# Designing a binder for cysteine dioxygenase: worked predictions

The target is cysteine dioxygenase from a Desulfobacterales bacterium.

Target sequence: MIIRKPRTYMGHPNQEHIRIFLRELFSIPDPEKIAQKTVSFLSDHPVPLSDFPPFAPLYSRTILYRAENHYEAMAARWSKDAISVIHGHPMFAFYYLLEGELSVECFEKSGNKAVRTDTRIYKPGQYFSMLGIPDTFDNGIHRVSAKKESLSIHIYSDDAMKGQIFTI

Starting binder sequence: MELTPLERVRELAEEHGGRGAPHVIRNPKLSPKQLLEKTMEEFGVKNIKELIEKLENGDVYEEWYENVVYILIAVLEEEQ

Predicted structure:
């Protein structure tokens, strides 16, 4: 059986600018400066939601860059009312809302369960970053839901798939 | 001997997939089967065979590819 390589989504020129930025940013990553540099870049070089494929009724992830040192960045395009599971993250996590509106429930770990501690509404231009514990995947536990169609940019210090999944 | 659908999808995951889909397939509102139904509607295919062929032919963009592959694995493993 011959398996053909999938096509890369041919992004708008603006998408190429963010990919070049990320390659440079991740060449020598500094977790204390990544959020600041990324916020500054996205403020000056926003990308439109239409450059990313939808995945209704859920959300899509477009990998923007994955570095050999495991840092990765992705764009998430959320359909209205899409919701994630409750999950943790690797040591560094960052997300920035470009369009739409996200409701983010924050949790603290209690064994293999999660206890909600806060709910935050994110509007375009708002962001979150945190620096957690190295070699763990239960940092920044949250559940994200989209109040309307949304686009967010995410950066992680490791594979997001390793994020621990929680129940209430 | 012909590969089973599950074996075909696992080869796709090994070749081109890998990571990024567990949050999608663990959607708290939709089962893997319901996700598969929505996916087939989105791509205009009638069954799993056609969806697998679309993946094998490179007719699914990389950005959807991982989600589709892992939805298929979740459904097909339950049928095993």
């Amino acid at each position: 059986m011959i398996i053909r390589k999938p096509r890369t989504y041919m992004g708008h020129p603006n998408q190429e600018h963010i990919r070049i930025f990320l390659r440079e940013l991740f060449s020598i990553p500094d977790p204390e400066k990544i959020a600041q540099k990324t916020v500054s870049f996205l403020s000056d070089h926003p990308v439109p939601l239409s450059d990313f494929p939808p995945f209704a009724p859920l959300y899509s992830r477009t990998i923007l860059y994955r570095a050999e040192n495991h840092y990765e960045a992705m764009a998430a395009r959320w359909s209205k009312d899409a919701i994630s599971v409750i999950h943790g993250h690797p040591m560094f996590a960052f997300y920035y809302l470009l369009e739409g509106e996200l409701s983010v429930e924050c949790f603290e770990k209690s064994g293999n369960k999660a206890v909600r501690t806060d709910t935050r509404i994110y509007k375009p231009g708002q962001y979150f970053s945190m620096l957690g514990i190295p070699d763990t995947f239960d940092n920044g536990i949250h559940r994200v839901s989209a109040k309307k169609e949304s686009l967010s940019i995410h950066i992680y210090s490791d594979d997001a798939m390793k994020g621990q999944i929680f129940t209430i | 001997m012909e590969l089973t659908p599950l074996e075909r999808v696992r080869e796709l995951a090994e070749e081109h997939g890998g990571r990024g889909a567990p949050h999608v397939i663990r959607n708290p509102k939709l089962s893997p089967k319901q996700l598969l139904e929505k996916t087939m509607e989105e791509f205009g295919v009638k069954n799993i065979k056609e969806l697998i062929e679309k993946l094998e032919n490179g007719d699914v963009y990389e950005e959807w590819y991982e989600n589709v592959v892992y939805i298929l694995i979740a459904v097909l493993e339950e049928e095993q």

No laboratory binding data enter this document: every structure and every effect described here is computed.

## 1. R19H/K29I/E66D

The starting design is the first running best. What happens to it when R19H and K29I, both in loops, are combined with E66D in helix 4?

Prediction: The effect is negative, and the starting design stays the running best. In that design, the binder's R19 forms salt bridges with the target's E72 and D159 and also touches M161, although it sits close to the like-charged R66. K29 lies against the target's I83, while E66 has no steady partner. The variant has no reliably modelled interface, so its new contacts are unknown. A likely cost is at position 19: histidine is shorter than arginine and mostly uncharged at neutral pH, making it a weaker partner for two acids.

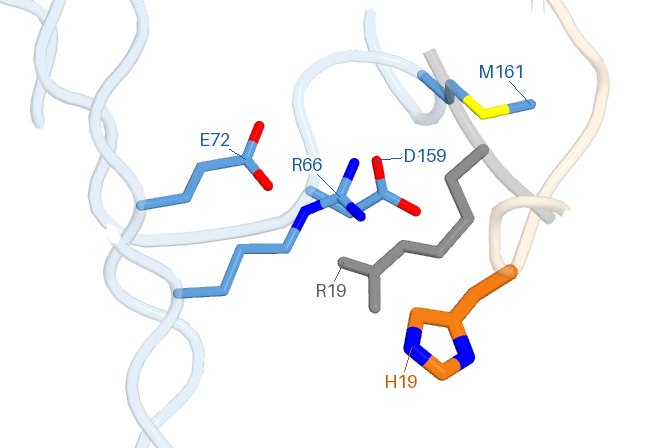
Close-up of R19H laid onto the earlier design's pose, with the old side chain in gray, the new one in orange and the target's R66, E72, D159 and M161 in blue. Throughout, dashed lines are the polar contacts of just the one model drawn; some don't hold up in repeat predictions, and the text doesn't count them.

## 2. L12I/H16Y/G20P

Two mutations in helix 1, L12I and H16Y, join G20P in the following loop. How does the variant compare with the running best?

Prediction: Predicted affinity is essentially unchanged, and the mutations are not carried forward. I12 keeps the contact that L12 had with the target's I3. H16 already touches I3, K5 and P6 and hydrogen-bonds through its side chain to the backbone of R4. Y16 covers the same patch, adds R4 to its packing, and reaches the backbones of I3, R4 and K5. P20 loses a slight contact with M161. Tyrosine offers a larger aromatic surface and still has a polar group, which may explain the extra contacts, but they bring no predicted gain here.

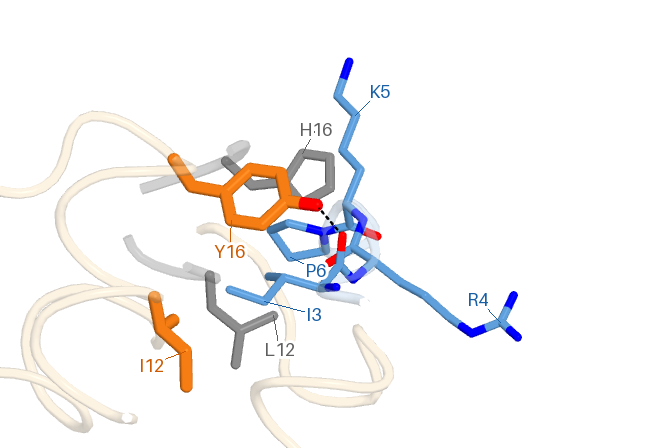
Close-up of H16Y and L12I with the target's I3, R4, K5 and P6.

## 3. G20E/E62L/Y65K

What follows from placing G20E in the loop after helix 1, and E62L and Y65K in helix 4?

Prediction: Predicted affinity falls sharply, so the starting design remains the running best. Before the change, E62 pairs backbone to backbone with the target's R7 and rests on T8, Y65 lies against P6, and G20 only grazes M161. No dependable interface is modelled afterwards. One plausible cost is Y65K, which replaces an aromatic ring beside a proline with a flexible charged chain. The three mutations arrive together, however, so their shares cannot be separated.

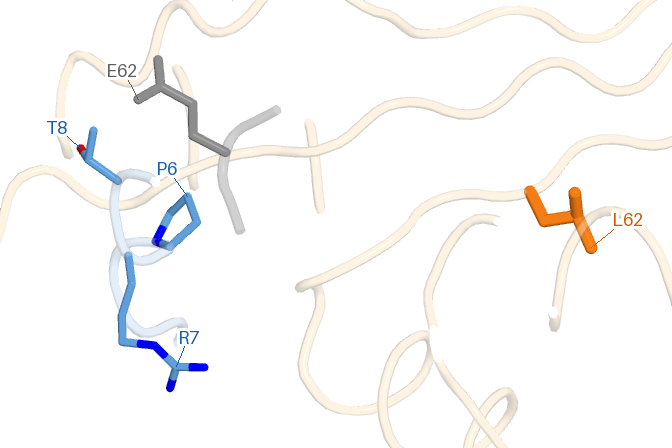
Close-up of E62L laid onto the earlier design's pose, with the target's P6, R7 and T8.

## 4. K38R/V60K/E62P

Here K38R changes helix 2, V60K changes the loop before helix 4, and E62P changes helix 4 itself. Does the combination help?

Prediction: The predicted effect is negative, and none of the three is kept. K38 had packed on the target's P57, V60 had lightly met P6 and R7, and E62 had paired with R7 through its backbone while touching T8. The variant's own contacts cannot be read with confidence. Proline lacks a backbone N–H, so E62P may disturb the backbone pairing with R7, though the other two mutations could also contribute.

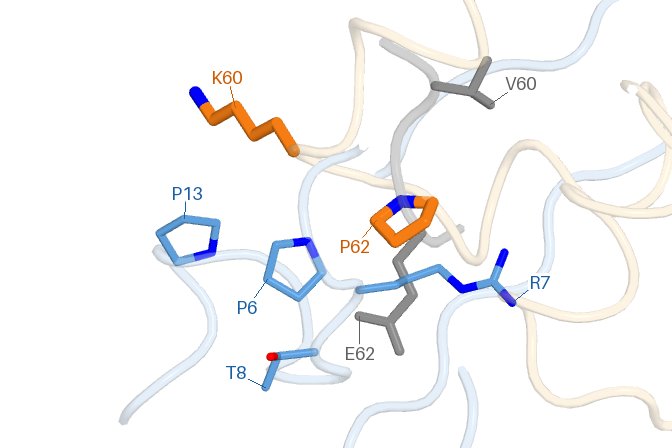
Close-up of E62P and V60K, with the target's P6, R7, T8 and P13.

## 5. R26M/L35H/E56K

How does the running best respond to R26M in a loop, L35H in helix 2 and E56K in helix 3?

Prediction: A large fall in predicted affinity follows, and the running best does not change. The original R26 touches the target's V85 and I165, L35 sits on L58, and E56 meets M1 while its backbone pairs with that of R4. None of these contacts can be confirmed in the variant, whose interface is not modelled reliably. L35H may be expensive because it puts a polar ring where a greasy side chain had met a greasy partner.

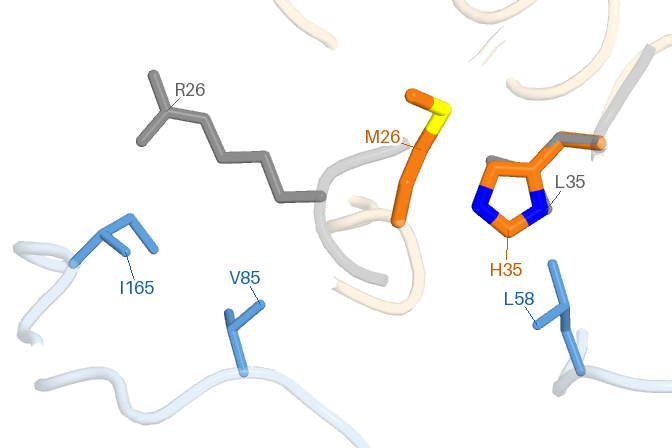
Close-up of R26M and L35H laid onto the earlier design's pose, with the target's L58, V85 and I165.

## 6. L55Q/D59E/E63R

L55Q lies in helix 3, D59E in the next loop and E63R in helix 4. What is their joint effect?

Prediction: It is strongly negative, leaving the starting design in place. L55 makes only slight contact with the target's R4, whereas D59 forms a salt bridge with R7. E63 does more: its side chain hydrogen-bonds to the backbone of Y9 and packs on Y9, P53 and T62. The variant gives no trustworthy picture of what replaces these contacts. Losing the carboxylate of E63 is a plausible cost, since arginine is larger and carries the opposite charge.

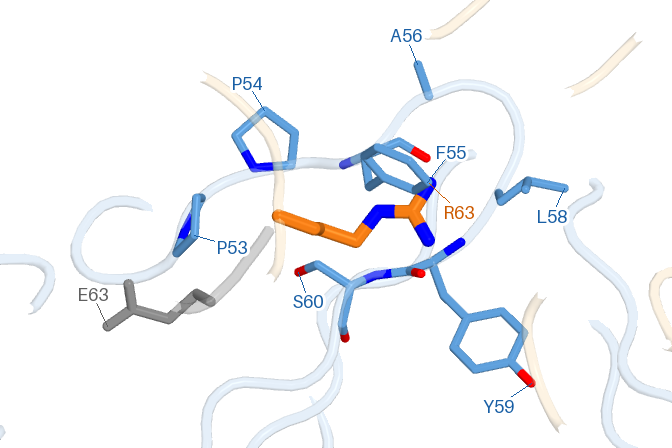
Close-up of E63R laid onto the earlier design's pose, with the target's P53, P54, F55, A56, L58, Y59 and S60.

## 7. E11L/H23F/E42F

Three hydrophobic residues enter together: E11L in helix 1, H23F in a loop and E42F in helix 2. What do they do to predicted affinity?

Prediction: It rises by a large margin, and this variant becomes the running best. F23 keeps the contact H23 had with the target's H87 and adds M161. F42 reaches F55, where E42 had no steady partner, while L11 still makes only light contact, now with M1 as well as I3. Nearby, the unchanged I25 gains L58, Y59 and W78. There are losses too: H16 leaves K5, R19 gives up its salt bridge with E72, and N27 leaves L58. Extra hydrophobic contact from F23 and F42 may outweigh them, but the credit cannot be divided among the mutations.

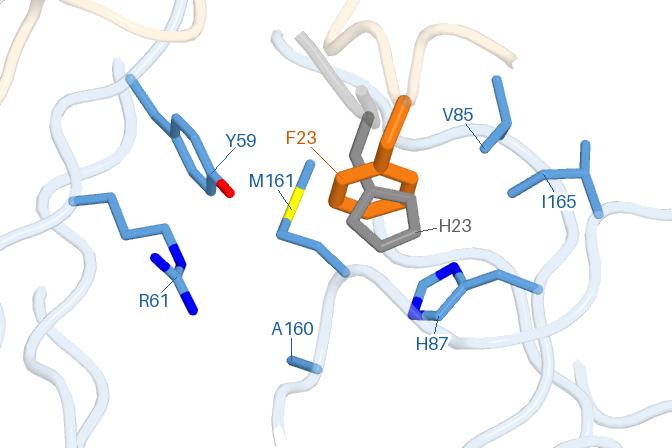
Close-up of H23F with the target's Y59, R61, V85, H87, A160, M161 and I165.

## 8. R19K/L30K/Y65A

The new running best now receives R19K and L30K in loops and Y65A in helix 4. Does it tolerate them?

Prediction: The effect is negative and large, so all three are dropped. In the running best, R19 uses its side chain to hydrogen-bond to the backbone of the target's M161 and also packs on M161 and K162. L30 rests on P57, and Y65 on P6. The variant's interface is too uncertain to show which contacts survive. L30K and Y65A both reduce hydrophobic surface beside a target proline, a possible reason for the fall.

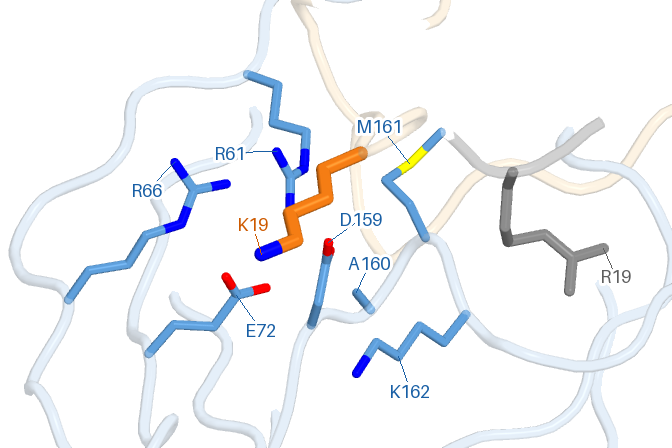
Close-up of R19K laid onto the earlier design's pose, with the target's R61, R66, E72, D159, A160, M161 and K162.

## 9. R19K/L30I/Y70E

R19K returns, now with L30I in the same loop region and Y70E in helix 4. Is this set easier to accept?

Prediction: Predicted affinity again falls far below the running best, which is retained. R19 had bonded to the backbone of the target's M161 and L30 had covered P57, but Y70 had no steady target contact. With no reliable model of the variant, the contacts do not explain the size of the drop. L30I is a mild change that stays hydrophobic. R19K is common to this variant and the previous one, so it is a suspect, though neither isolates it.

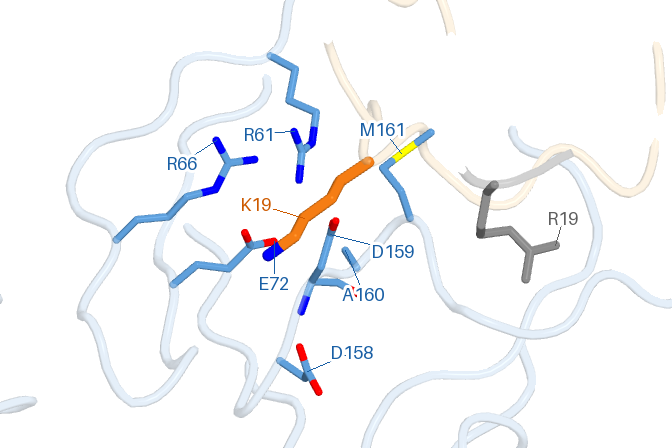
Close-up of R19K laid onto the earlier design's pose, with the target's R61, R66, E72, D158, D159, A160 and M161.

## 10. H16N/R26M/Y61I

What happens when H16N in helix 1 is joined by two loop mutations, R26M and Y61I?

Prediction: The predicted effect is negative, and the running best stands. Position 16 has no steady target contact before or after. I61 keeps the target's R7 and Y9, exchanging T8 for P53. The larger change is around position 26, where the backbone pairing with I83 disappears and the neighboring I25 loses L58, Y59 and W78. New contacts from L3 to M1 and from F42 to A56 do not make up for this in the prediction. The lost hydrophobic contacts of I25 are a likely reason, but which mutation causes them is unclear.

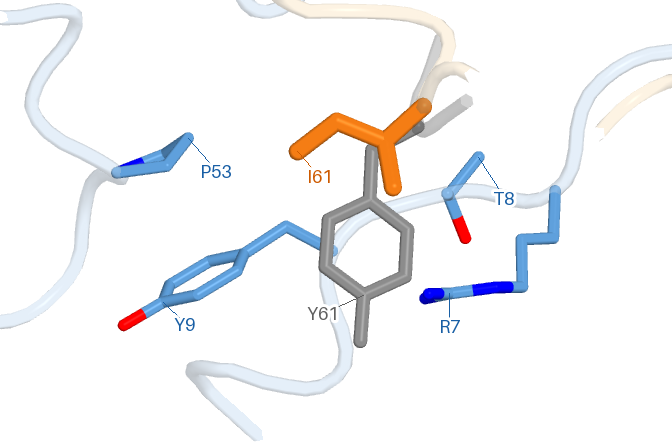
Close-up of Y61I with the target's R7, T8, Y9 and P53.

## 11. A21S/Y61L/W64Q

Now A21S and Y61L alter loops, while W64Q alters helix 4. How does this variant fare?

Prediction: Predicted affinity rises plainly, and the variant becomes the running best. L61 holds the target's R7 and Y9 and trades T8 for P53. Q64 gives up W64's contact with P53, yet its side chain still hydrogen-bonds to the backbone of P54 and packs on F55. S21 has no steady contact. Elsewhere F23 exchanges H87 for I165, N27 gains I83 and T39 gains F55, while I25 loses Y59 and W78. Leucine suits the mostly hydrophobic contacts at position 61, which may help, but the gain belongs to the set.

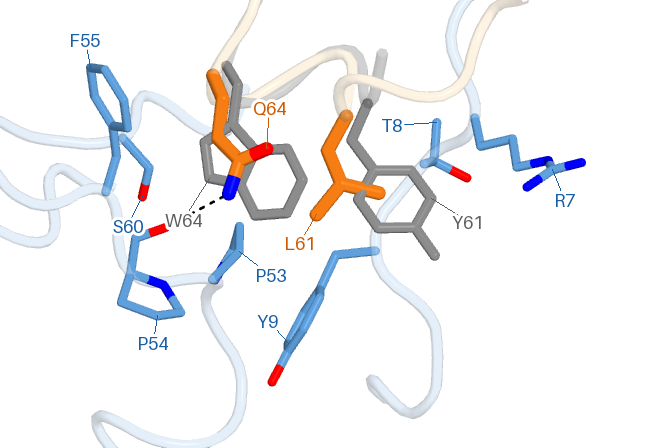
Close-up of Y61L and W64Q with the target's R7, T8, Y9, P53, P54, F55 and S60.

## 12. N27V/L35T/Q64K

The updated running best is changed by N27V in a loop, L35T in helix 2 and Q64K in helix 4. What is the result?

Prediction: A large negative effect, with no mutation carried forward. N27 had packed on the target's I83, L35 on P57 and L58, and Q64 had combined its hydrogen bond to the backbone of P54 with packing on F55. What the new residues do is unresolved, because the modelled interface is not dependable. L35T offers less hydrophobic surface to P57 and L58, a possible cost that also fits the earlier fall with L35H.

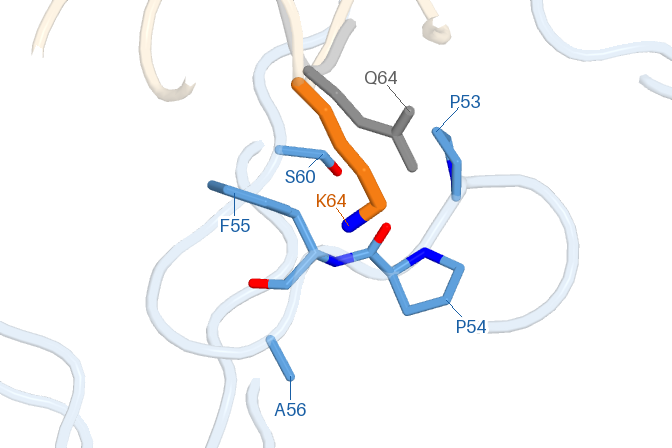
Close-up of Q64K laid onto the earlier design's pose, with the target's P53, P54, F55, A56 and S60.

## 13. H16F/G20P/L61E

H16F sits in helix 1, with G20P and L61E in loops. Does the set improve on the running best?

Prediction: No, predicted affinity falls, and the running best is unchanged. F16 loses H16's contacts with the target's K5 and P6, and P20 only brushes I165. L61 had covered R7, Y9 and P53, but E61 packs on Y9 alone. S21 gains M161, and P22 gains H87 and M161, while F23 loses I165, N27 loses I83 and F42 loses A56. A charged glutamate is a poor replacement for leucine's hydrophobic packing, which may account for part of the fall.

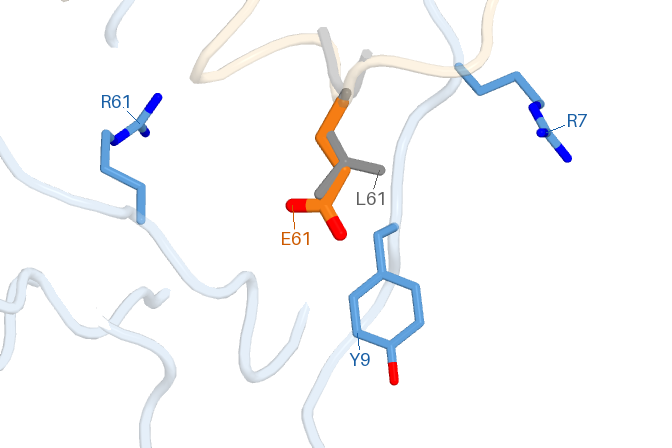
Close-up of L61E, with the old binder laid onto the new pose and the target's R7, Y9 and R61 drawn.

## 14. H16Y/V24E/V60I

H16Y comes back in helix 1, this time with the loop mutations V24E and V60I. What changes?

Prediction: The effect is positive, and this variant takes over as the running best. Y16 makes only light contact with the target's P6 and M161, less than H16 made with K5 and P6. I60 touches P6 and R7 as lightly as V60 did. Position 24 now pairs backbone to backbone with V85, which says little about the glutamate side chain. S21 and P22 make the same gains as in the previous variant, and F23 and N27 show the same losses, so those shifts alone do not separate a rise from a fall. N67 also leaves F55. The contacts give no clear reason for the improvement.

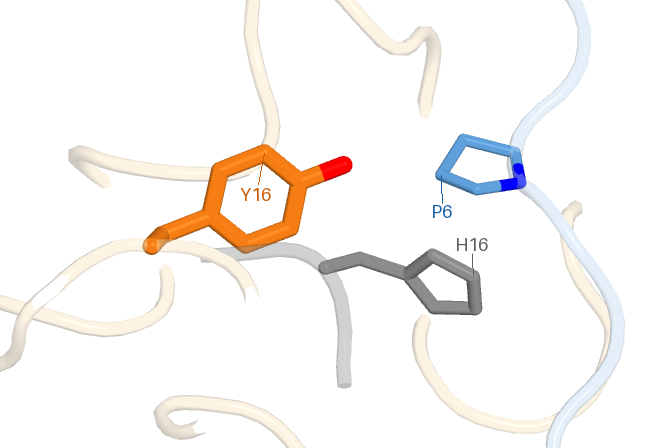
Close-up of H16Y, with the old binder laid onto the new pose and the target's P6 drawn.

## 15. I25F/R26T/P28K

Three mutations fall within one loop: I25F, R26T and P28K. Can the running best absorb them?

Prediction: The predicted effect is negative, so the loop keeps its earlier sequence. I25 had been surrounded by the target's L58, Y59, W78, A82, I83 and S84, while F25 has no steady contact. T26 swaps the backbone pairing with I83 for a backbone hydrogen bond to R143 and packing on T167. K28 loses P28's contact with I83, and P22 leaves H87, M161 and G163. New contacts from F23 to V85, E24 to T167 and E66 to M161 do not compensate. Phenylalanine may simply be too large for the site that held isoleucine.

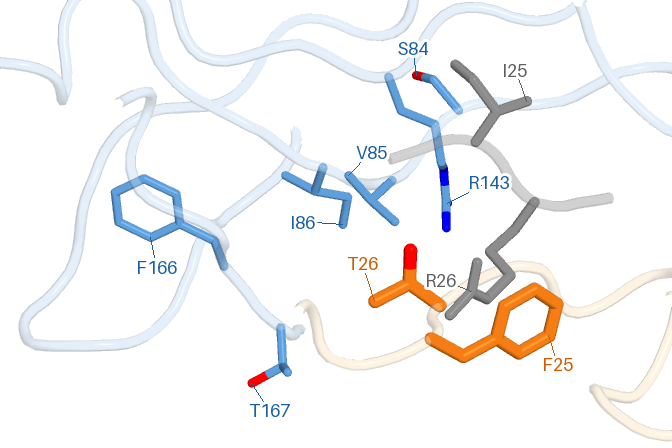
Close-up of R26T and I25F, with the old binder laid onto the new pose and the target's S84, V85, I86, R143, F166 and T167 drawn.

## 16. I25F/K38A/E62K

I25F appears again, now with K38A in helix 2 and E62K in helix 4. Does a different setting change the answer?

Prediction: Predicted affinity still falls, and the running best holds. F25 finds the target's M161 but loses all six partners of I25, and P22 again leaves H87, M161 and G163. A38 keeps the contact with P57. K62 keeps the backbone pairing with R7 but no longer packs on T8. R19 moves against the like-charged R66, and N67 regains F55. The size of phenylalanine remains a reasonable explanation, since both variants with I25F lose the isoleucine's contacts.

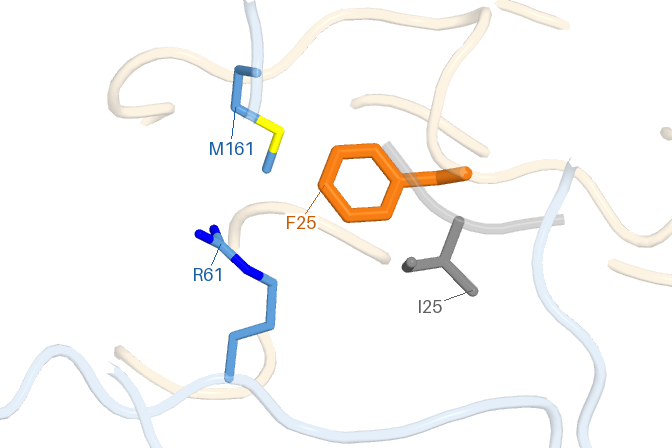
Close-up of I25F, with the old binder laid onto the new pose and the target's R61 and M161 drawn.

## 17. E15A/E24V/L61P

What if E15A in helix 1 is combined with E24V and L61P in loops?

Prediction: The effect is strongly negative, and the running best is kept. A15 gains the target's I3. V24 preserves the backbone pairing with V85 and even packs on that residue, so the pairing does not depend on glutamate. P61 touches only Y9, where L61 had also met R7, T8 and P53. F42 loses A56, and E63 loses its backbone pairing with R61, although E62 gains P6. Proline's smaller, rigid side chain may cover this patch less well than leucine.

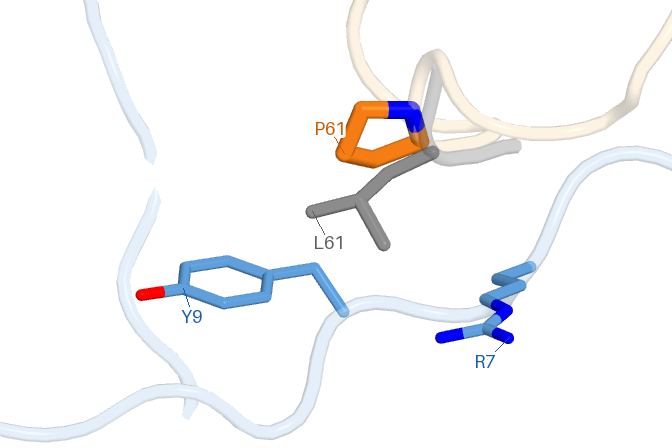
Close-up of L61P, with the old binder laid onto the new pose and the target's R7 and Y9 drawn.

## 18. R26W/E62Q/E63L

R26W alters the loop, while E62Q and E63L alter neighboring positions in helix 4. How does the running best respond?

Prediction: Predicted affinity drops steeply, and the running best is not replaced. R26 and E62 had paired through their backbones with the target's I83 and R7, and E62 had also touched T8. E63 had used its side chain to hydrogen-bond to the backbone of Y9, paired with R61 through its own backbone, and packed on Y9, P53, R61 and T62. The variant's interface cannot be modelled with confidence. Leucine cannot make the side-chain hydrogen bond of E63, a likely part of the cost.

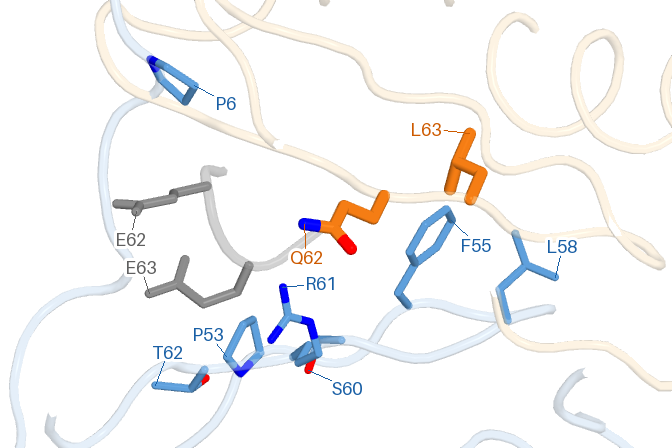
Close-up of E63L and E62Q laid onto the earlier design's pose, with the target's P6, P53, F55, L58, S60, R61 and T62.

## The final design

The overall best is the variant from trial 14, carrying E11L/H16Y/A21S/H23F/V24E/E42F/V60I/Y61L/W64Q relative to the start. Its predicted affinity is far above that of the starting design.

Final binder sequence: MELTPLERVRLLAEEYGGRGSPFEIRNPKLSPKQLLEKTMEFFGVKNIKELIEKLENGDILEEQYENVVYILIAVLEEEQ

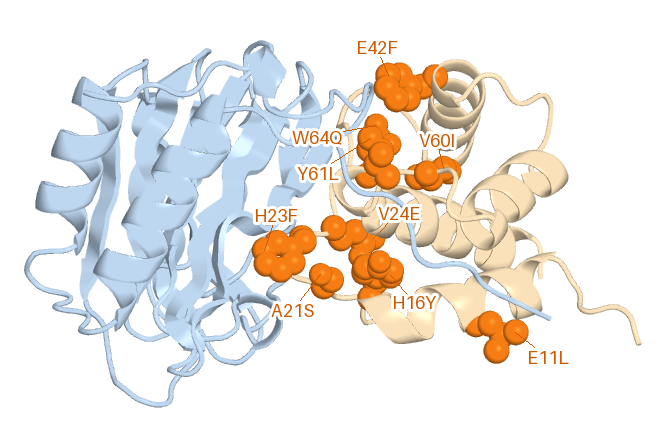
The whole final complex, with the target in pale blue, the binder in pale orange, and the side chains that differ from the start as orange spheres.

## What this target wants from a binder

The predictions favor a hydrophobic loop flanked by two helices that bring both greasy and polar contacts. In the loop, I25 is central, touching the target's L58, Y59, W78, A82, I83 and S84. An isoleucine-sized side chain is favored there, and both variants with phenylalanine fall. F23 beside it covers R61, M74, A160 and M161, and P22 adds H87, M161, G163 and I165. At position 26 the backbone pairs with I83. Methionine, threonine and tryptophan all appear there in variants that fall, always with other mutations, so keeping arginine is the cautious choice.

In helix 2, L35 and F42 meet the stretch from P54 to L58. The predictions favor hydrophobic side chains at both, and the sets that put histidine or threonine at 35 fall sharply.

Around helix 4, leucine is favored at 61 against R7, T8, Y9 and P53, while the sets with glutamate or proline there fall. E63 deserves protection for its side-chain bond to the backbone of Y9, and Q64 for its bond to the backbone of P54. E62 pairs through its backbone with R7, and no replacement at 62 appears in a variant that rises. Y65 is best left aromatic beside P6, as far as two mixed sets can show.

The main things to avoid are polar or charged replacements at the greasy contacts, a bulkier residue at 25, and the loss of glutamate at 63. Because mutations came in threes, these remain predicted preferences for whole sets, not proven effects of single residues.